A minibinder against a ParB/Sulfiredoxin domain protein

The target is a ParB/Sulfiredoxin domain-containing protein from Candidatus Poseidoniales: MGIDAYMMSNLPPINNSELFSNGDMEWSLINIDILLPHEETIPTRLQEMREKLVKQGFFHKPILIDKTTKTILDGHHKYRASIELNLNLIPVIEVEYLNNDNIKLELWPWSDFSNVTKQDVLLWAQSHRLYPPKTTRHTVDFLIPRIRIPLADLANSITI

The starting design is a 74-residue minibinder: VIKFDLSDLSLSGRDFVADFDKVYQALKSGESSFLSDLGIDVSKVENDDFGDDDKAYNKQMMKLYKAMKKKAKQ

Predicted starting complex, target first:
């Protein structure tokens, strides 16, 4: 482990709608079933991500989503791995994606696409269409907080 | 054993992503001789898998892409 478990044990009870702060940016736990992906994953990378999550036992970095549509902007491998691990909750940072200069959309240089807008990303997700893996690149001008959420707290909370 | 023809490596789309994945898996198994042909400094390819660190994974993809692009111009 070697991780500061004392800090984690003092976190408030997990709640779908509660906001948490581990620094300058707020994050929250959200029901994973309402999220919409826009990009495929790389199968071998997905397996690697899932195995690492299990080995570490903690979720260390929230994924980035659009607040309005719940479209995943960054973190598709963690999202898919979380589904495969049967997690009910996932830590997220919600942003106002459209008309927001704090998050930039670019295409990776190997992308077969030449003109993908933020609106295109949202429309593809809502149409249940996925871009090929590593097509879009989302960057933000703020720090993503480091978190330490036990996977057990993200699972079914079968603590009952 | 996977053999790479450096002149046939793809720089676009799903083909590059697949080629990078093959290179990445070979590196994890300890095969690194082809990296010098691409101009990649093997000492900077650490023994760590990237685990849940997408930033490091993406940086490695960019490094390979740049090396392949440079090699294709020779």
């Amino acid at each position: 482990m070697g991780i500061d478990a004392y800090m984690m044990s003092n976190l408030p009870p997990i709640n779908n709608s509660e906001l948490f702060s581990n620094g300058d940016m707020e994050w929250s736990l959200i029901n994973i079933d309402i999220l919409l992906p826009h990009e495929e994953t790389i199968p071998t990378r997905l397996q690697e991500m899932r195995e690492k999550l299990v080995k570490q036992g903690f979720f260390h970095k929230p994924i980035l989503i659009d607040k309005t549509t719940k479209t995943i902007l960054d973190g598709h491998h963690k999202y898919r791995a979380s589904i495969e691990l049967n997690l009910n909750l996932i830590p997220v940072i919600e942003v106002e994606y459209l008309n927001n200069d704090n998050i930039k959309l670019e295409l990776w240089p190997w992308s077969d696409f030449s003109n993908v807008t933020k609106q295109d990303v949202l429309l593809w997700a809502q149409s249940h269409r996925l871009y090929p893996p590593k097509t879009t690149r989302h960057t933000v001008d703020f720090l993503i907080p480091r978190i330490r959420i036990p996977l057990a707290d993200l699972a079914n909370s079968i603590t009952i | 054993v996977i053999k790479f023809d450096l002149s046939d490596l793809s720089l676009s789309g799903r083909d590059f992503v697949a080629d990078f994945d093959k290179v990445y898996q070979a590196l994890k198994s300890g095969e690194s001789s082809f990296l010098s042909d691409l101009g990649i400094d093997v000492s900077k390819v650490e023994n760590d898998d990237f685990g849940d660190d997408d930033k490091a994974y993406n940086k490695q993809m960019m490094k390979l892409y740049k090396a392949m692009k440079k090699k294709a111009k020779q």

All structures and binding effects here are predicted rather than measured, and may be mistaken.

The binder sits on the target through helices 1 and 3 and an acidic loop. From helix 1, Arg14 and Lys28 form salt bridges with target Glu40 and Glu48, and Tyr24 hydrogen-bonds to the latter. From helix 3, Tyr57, Met61, Met62 and Tyr65 cover a patch that includes target Ile42, Trp108, Pro109, Trp110 and Lys134. In the loop, Asp54 pairs with target Arg45. Each mutant is compared with the reference, the best design so far.

The M62Y mutant has an estimated affinity close to that of the reference. Met62, in helix 3, lies against target Trp108, Pro109 and Trp110, whereas the stiffer tyrosine keeps only the proline. The position appears tolerant, and methionine stays.

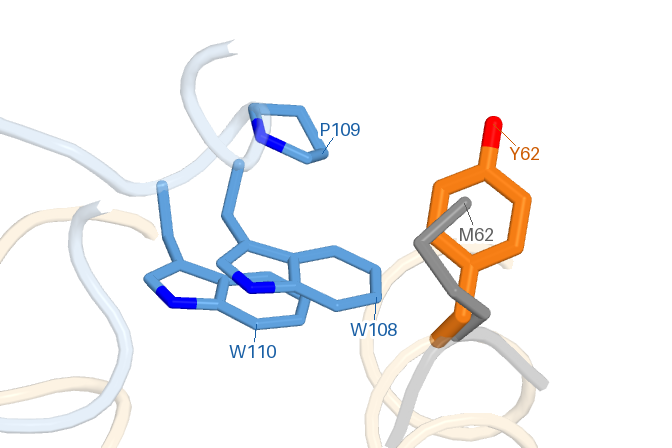
M62Y beside target Trp108, Pro109 and Trp110, with the old side chain gray, the new one orange and target residues blue. In every panel, a dashed line is a polar contact in that particular model; a bond that most other predictions lack is treated as absent in the text.

Next door, M61Y seems in the prediction to hurt binding. Tyrosine keeps the methionine's contacts with target Trp110 and Lys134 and adds Ile42, while binder Tyr24 loses target Glu48. The bulkier ring may shift how the helices sit, though the contacts do not establish a cause. Met61 is retained.

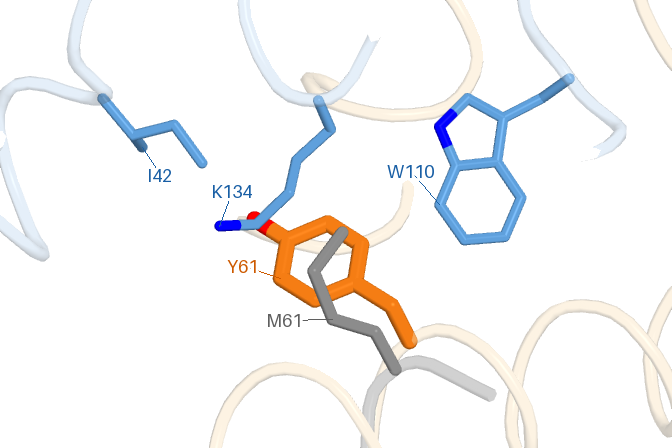
M61Y with target Ile42, Trp110 and Lys134.

D52E is predicted to make the binder bind better. This loop aspartate rests on target Met49 and Lys52, while the longer glutamate only grazes target Lys61. Elsewhere, binder Asp54 gains a salt bridge to target Lys134, and Tyr24 again loses its partner. The benefit may come from a resettling of the interface more than from the glutamate's own contacts. This mutant becomes the reference.

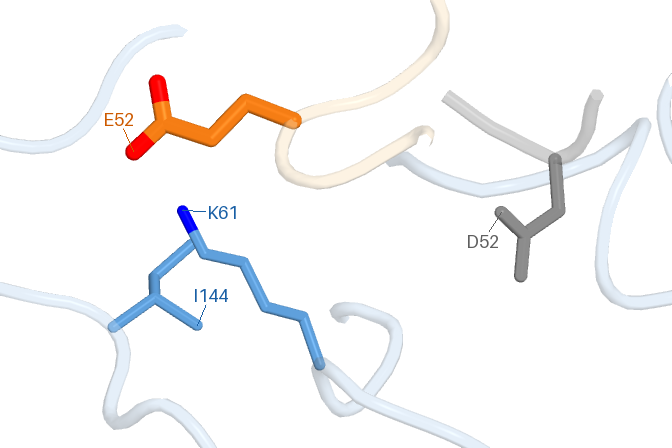
D52E with target Lys61 and Ile144, the old binder laid onto the new pose.

Combining R14L, N47A, D48E and D54P lowers the estimated affinity. Leu14 reaches target Pro132 and Pro133 but cannot replace the arginine's salt bridge to Glu40. Pro54 gives up the bridges to target Arg45 and Lys134, and binder positions 47 and 48 lose only faint contacts. The lost charge pairs are a plausible cause, but no single mutation can be blamed. None is kept.

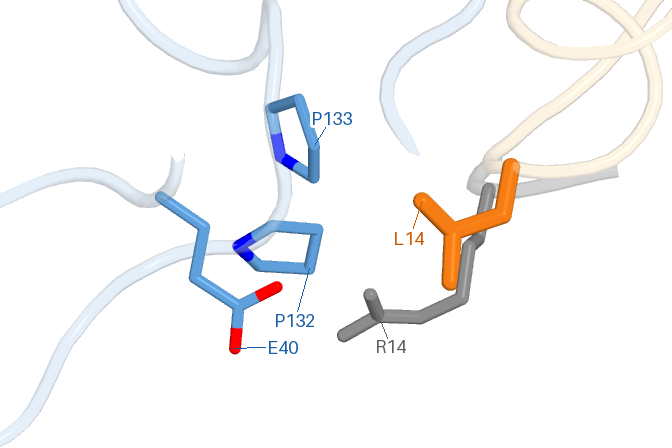
R14L with target Glu40, Pro132 and Pro133.

E52Q with N58D appears to help binding in the model. Where glutamate hardly met the target, Gln52 nestles against target Leu53, Phe59, His60 and Lys78, hydrogen-bonding to Gln56 and to the backbone of Phe58 and His60. An amide both donates and accepts hydrogen bonds, which suits exposed backbone. In helix 3, Asp58 turns the asparagine's hydrogen bond with target Lys134 into a salt bridge. Either mutation could contribute, and both enter the reference.

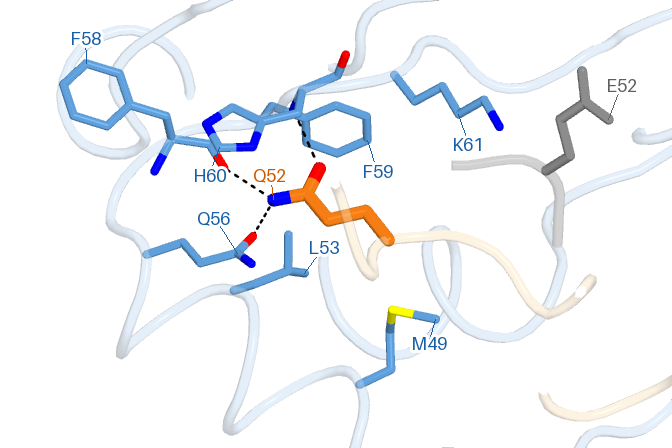
E52Q with target Met49, Leu53, Gln56 and Phe58 through Lys61, the old binder laid onto the new pose.

S7K with G51P is expected to make binding far worse. Position 7 has no lasting target contact before or after, and proline loses the glycine's faint contact with target Lys52. Neighboring binder Gln52 loses its hydrogen bonds to target Gln56 and Phe58. Proline restricts the backbone and may reshape the loop in this setting, although its effect is not separated from that of Lys7. Both are dropped.

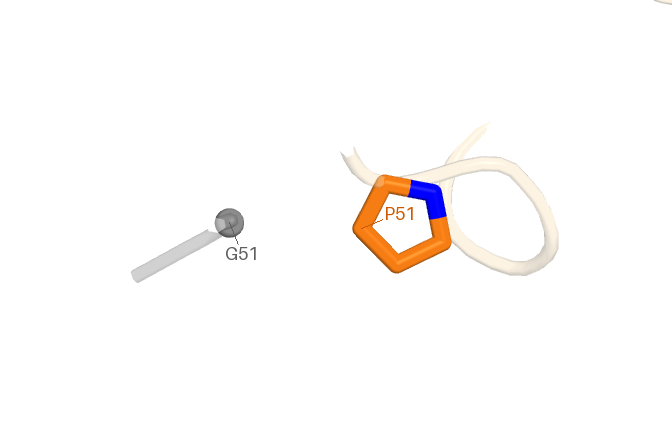
G51P, with the old binder laid onto the new pose and no target residue close enough to draw.

For F50D, the affinity estimate falls below that of the reference. The loop's Phe50 leans on target His60, while aspartate only brushes Gln56, His60 and Arg146. Binder Gln52 also loses its packing against target Lys78. The ring may help steady this version of the loop, and the reference is unchanged.

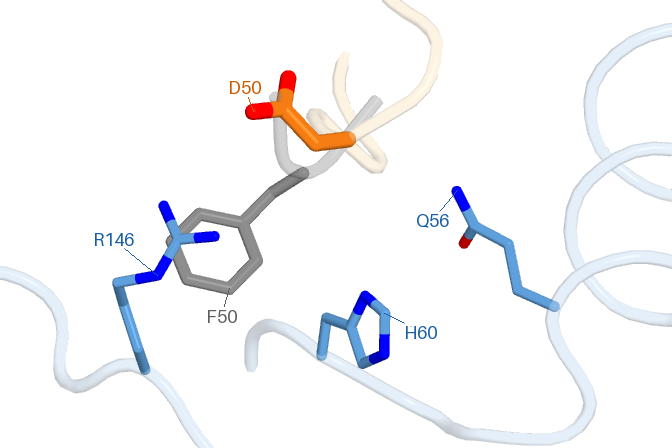
F50D with target Gln56, His60 and Arg146.

Together, R14L, Y24N, V45S and D58L seem to hurt predicted binding severely. The model cannot place this mutant reliably, so its contacts are unknown. In the reference, Arg14, Tyr24 and Asp58 make polar links to target Glu40, Glu48 and Lys134 respectively, while Val45 is marginal. Disturbing these links at once may be too much, and the set is discarded.

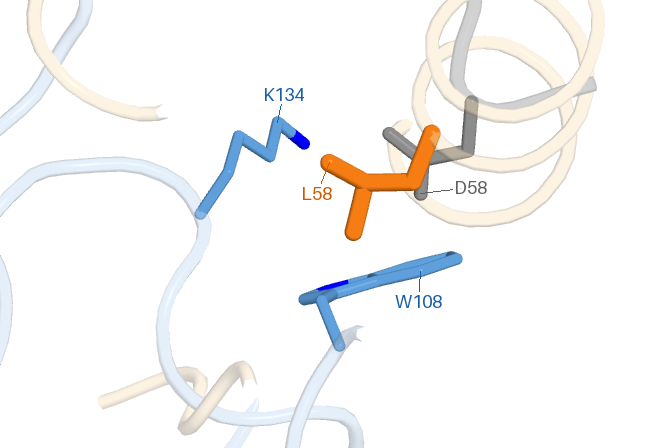
D58L with target Trp108 and Lys134, the mutant laid onto the earlier design's pose.

Q52E is computed to make the binder bind worse. Glutamate occupies much the same site and even forms a salt bridge with target Lys78, but the hydrogen bond to the backbone of target Phe58 disappears. A carboxylate cannot donate hydrogen bonds and is costly to shield from water, which may explain the preference. With Asp58 held constant, this comparison isolates the advantage of Gln52, which stays.

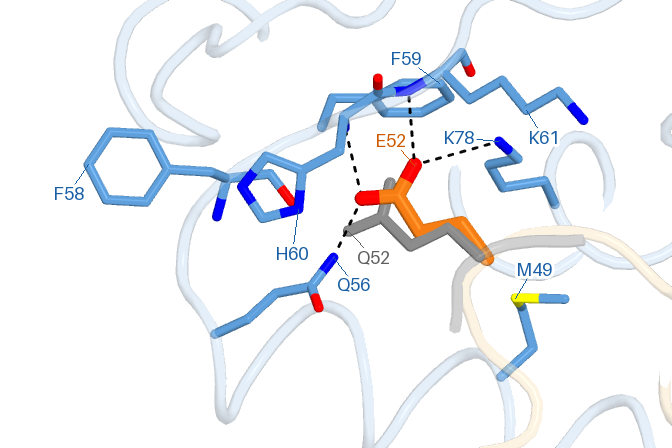
Q52E with target Met49, Gln56, Phe58 through Lys61, and Lys78.

The mutant carrying F16W and Y24F has a lower estimated affinity than the reference. In helix 1, Trp16 lies on target Trp110 just as phenylalanine does. Phe24 lacks the hydroxyl that bonds to target Glu48 and makes no stable contact. That loss may matter, but D52E came out ahead despite losing the same bond, so the larger ring at 16 is also a suspect. Neither is adopted.

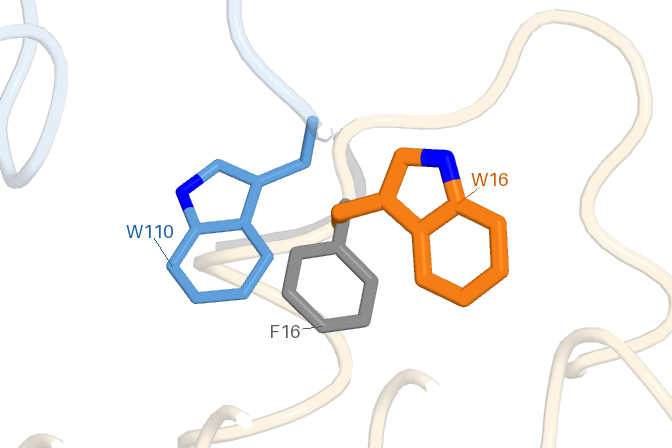
F16W with target Trp110.

M62E looks neutral for predicted binding. Glutamate still lies against target Trp108 and Trp110, and trades the Pro109 contact for a salt bridge with Arg137. As with tyrosine, a quite different side chain is accommodated, suggesting that this position is not very selective. Met62 remains.

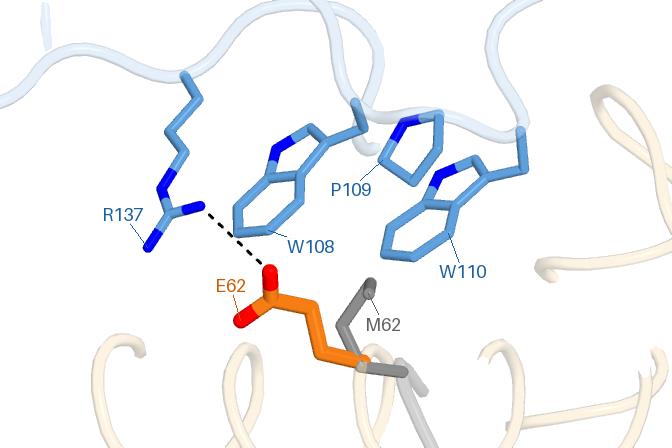
M62E with target Trp108, Pro109, Trp110 and Arg137.

G13I, R14Y, Q52L and D54E together are predicted to weaken binding greatly. Ile13 adds packing but loses the glycine's backbone hydrogen bond with target Trp110. Tyr14 reduces the salt bridge with target Glu40 to a hydrogen bond. Leu52 touches target Met49, Lys52, Leu53 and Gln56 without the glutamine's hydrogen bonds, while Glu54 preserves the aspartate's salt bridges. Added packing seems a poor substitute for these polar links, though the blame cannot be divided. All four are rejected.

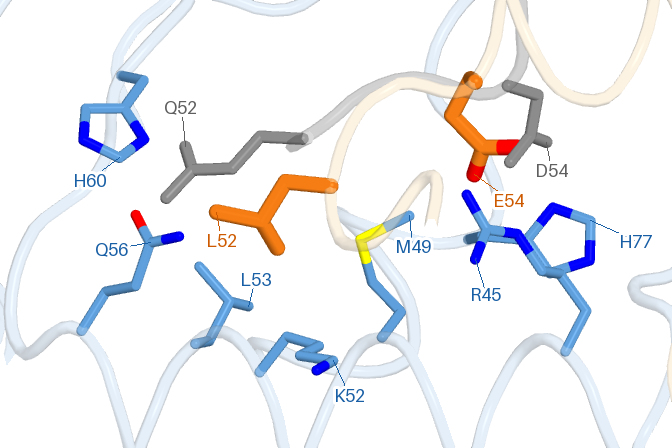
Q52L and D54E with target Arg45, Met49, Lys52, Leu53, Gln56, His60 and His77.

S12K, L27A, F50D and G51P together raise the estimated affinity. Position 12 stays at the fringe of target Trp110 and Asp112, and position 27 stays out of contact. Asp50 gives up the packing on target His60 and, like Pro51, only skims the surface. The new links arise nearby: binder Glu46 pairs with target Arg45, and binder Asp48 pairs with target Lys55 and bonds through its backbone to Gln56. F50D loses alone and G51P loses alongside S7K, so context evidently matters. Perhaps together they set the loop in a better shape, although the other two mutations may contribute. All four join the reference.

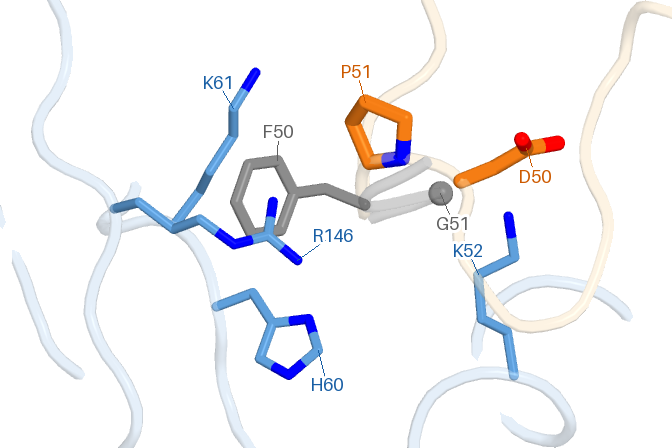
F50D and G51P with target Lys52, His60, Lys61 and Arg146.

G13N with E46D seems to hurt binding in the model. Asn13 keeps the backbone bond with target Trp110 and adds a hydrogen bond to Asp112. The shorter Asp46 still pairs with target Arg45 but sits near target Glu48, and binder Tyr24 and Asp48 each lose a hydrogen bond. Repulsion between the acids is one possible explanation, and the pair is not kept.

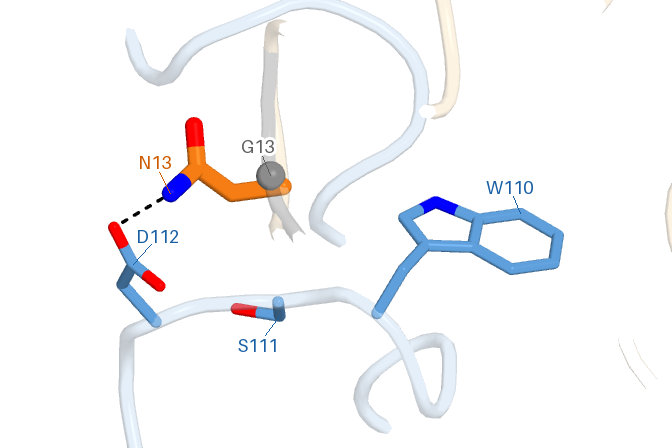
G13N with target Trp110, Ser111 and Asp112.

M62L with Y65E is expected to make binding much worse, and no dependable pose emerges. In the reference, both helix 3 residues cover target Pro109 and Trp110, and Tyr65 also hydrogen-bonds to the proline's backbone. Since position 62 tolerates other substitutions, replacing the Tyr65 ring with a charge is the likelier cause, though it is not tested alone. The reference stands.

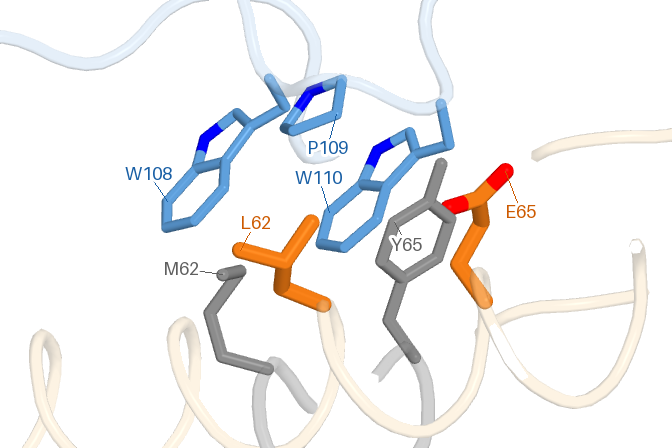
M62L and Y65E with target Trp108, Pro109 and Trp110.

The estimated affinity of D48Y is below that of the reference. The loop aspartate's links to target Lys55 and Gln56 vanish, and tyrosine finds no lasting partner. Binder Glu46 also loses its salt bridge to target Arg45. The acid probably helps hold this loop against the target's basic residues, so Asp48 stays.

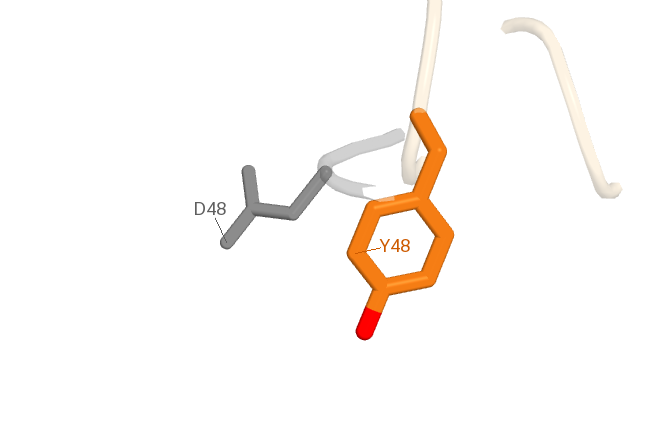
D48Y, with the old binder laid onto the new pose and no target residue close enough to draw.

The best design overall carries S12K, L27A, F50D, G51P, D52Q and N58D. It has a confidently modelled interface and is predicted to bind far better than the start: VIKFDLSDLSLKGRDFVADFDKVYQAAKSGESSFLSDLGIDVSKVENDDDPQDDKAYDKQMMKLYKAMKKKAKQ

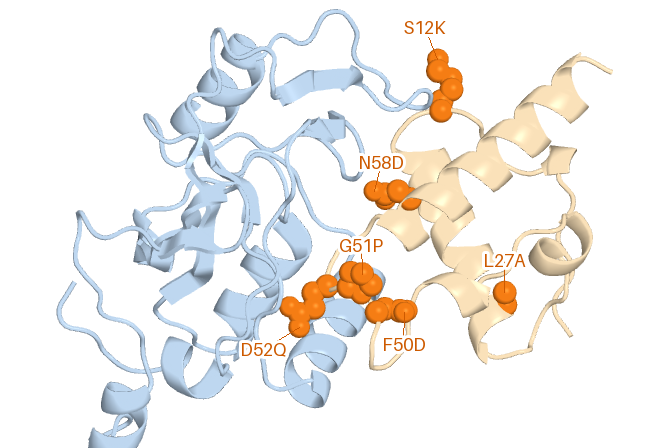
The final complex, with the target pale blue, the binder pale orange and side chains that differ from the start shown as orange spheres.

For this target, the predictions favor a loop that is acidic around a neutral amide. Binder Gln52 bonds to the target backbone at Phe58 and His60, while Glu46, Asp48 and Asp54, joined by Asp58 in helix 3, meet target Arg45, Lys55 and Lys134. Helix 1 offers complementary partners to the target's acids, with Arg14 at Glu40 and Tyr24 and Lys28 at Glu48. Binder Phe16, Tyr57, Met61 and Tyr65 supply nonpolar cover from target Ile42 to Trp110, with Gly13 bonding backbone to backbone and position 62 allowing variety.

The single mutations argue against tyrosine at binder positions 48 and 61, and against glutamate in place of Gln52. Less directly, the combined mutants argue against trading salt bridges or hydrogen bonds for bulk, or removing the Tyr65 ring. Asp50 and Pro51 are favored only together, in the company of Lys12 and Ala27, so loop changes are best judged in combination.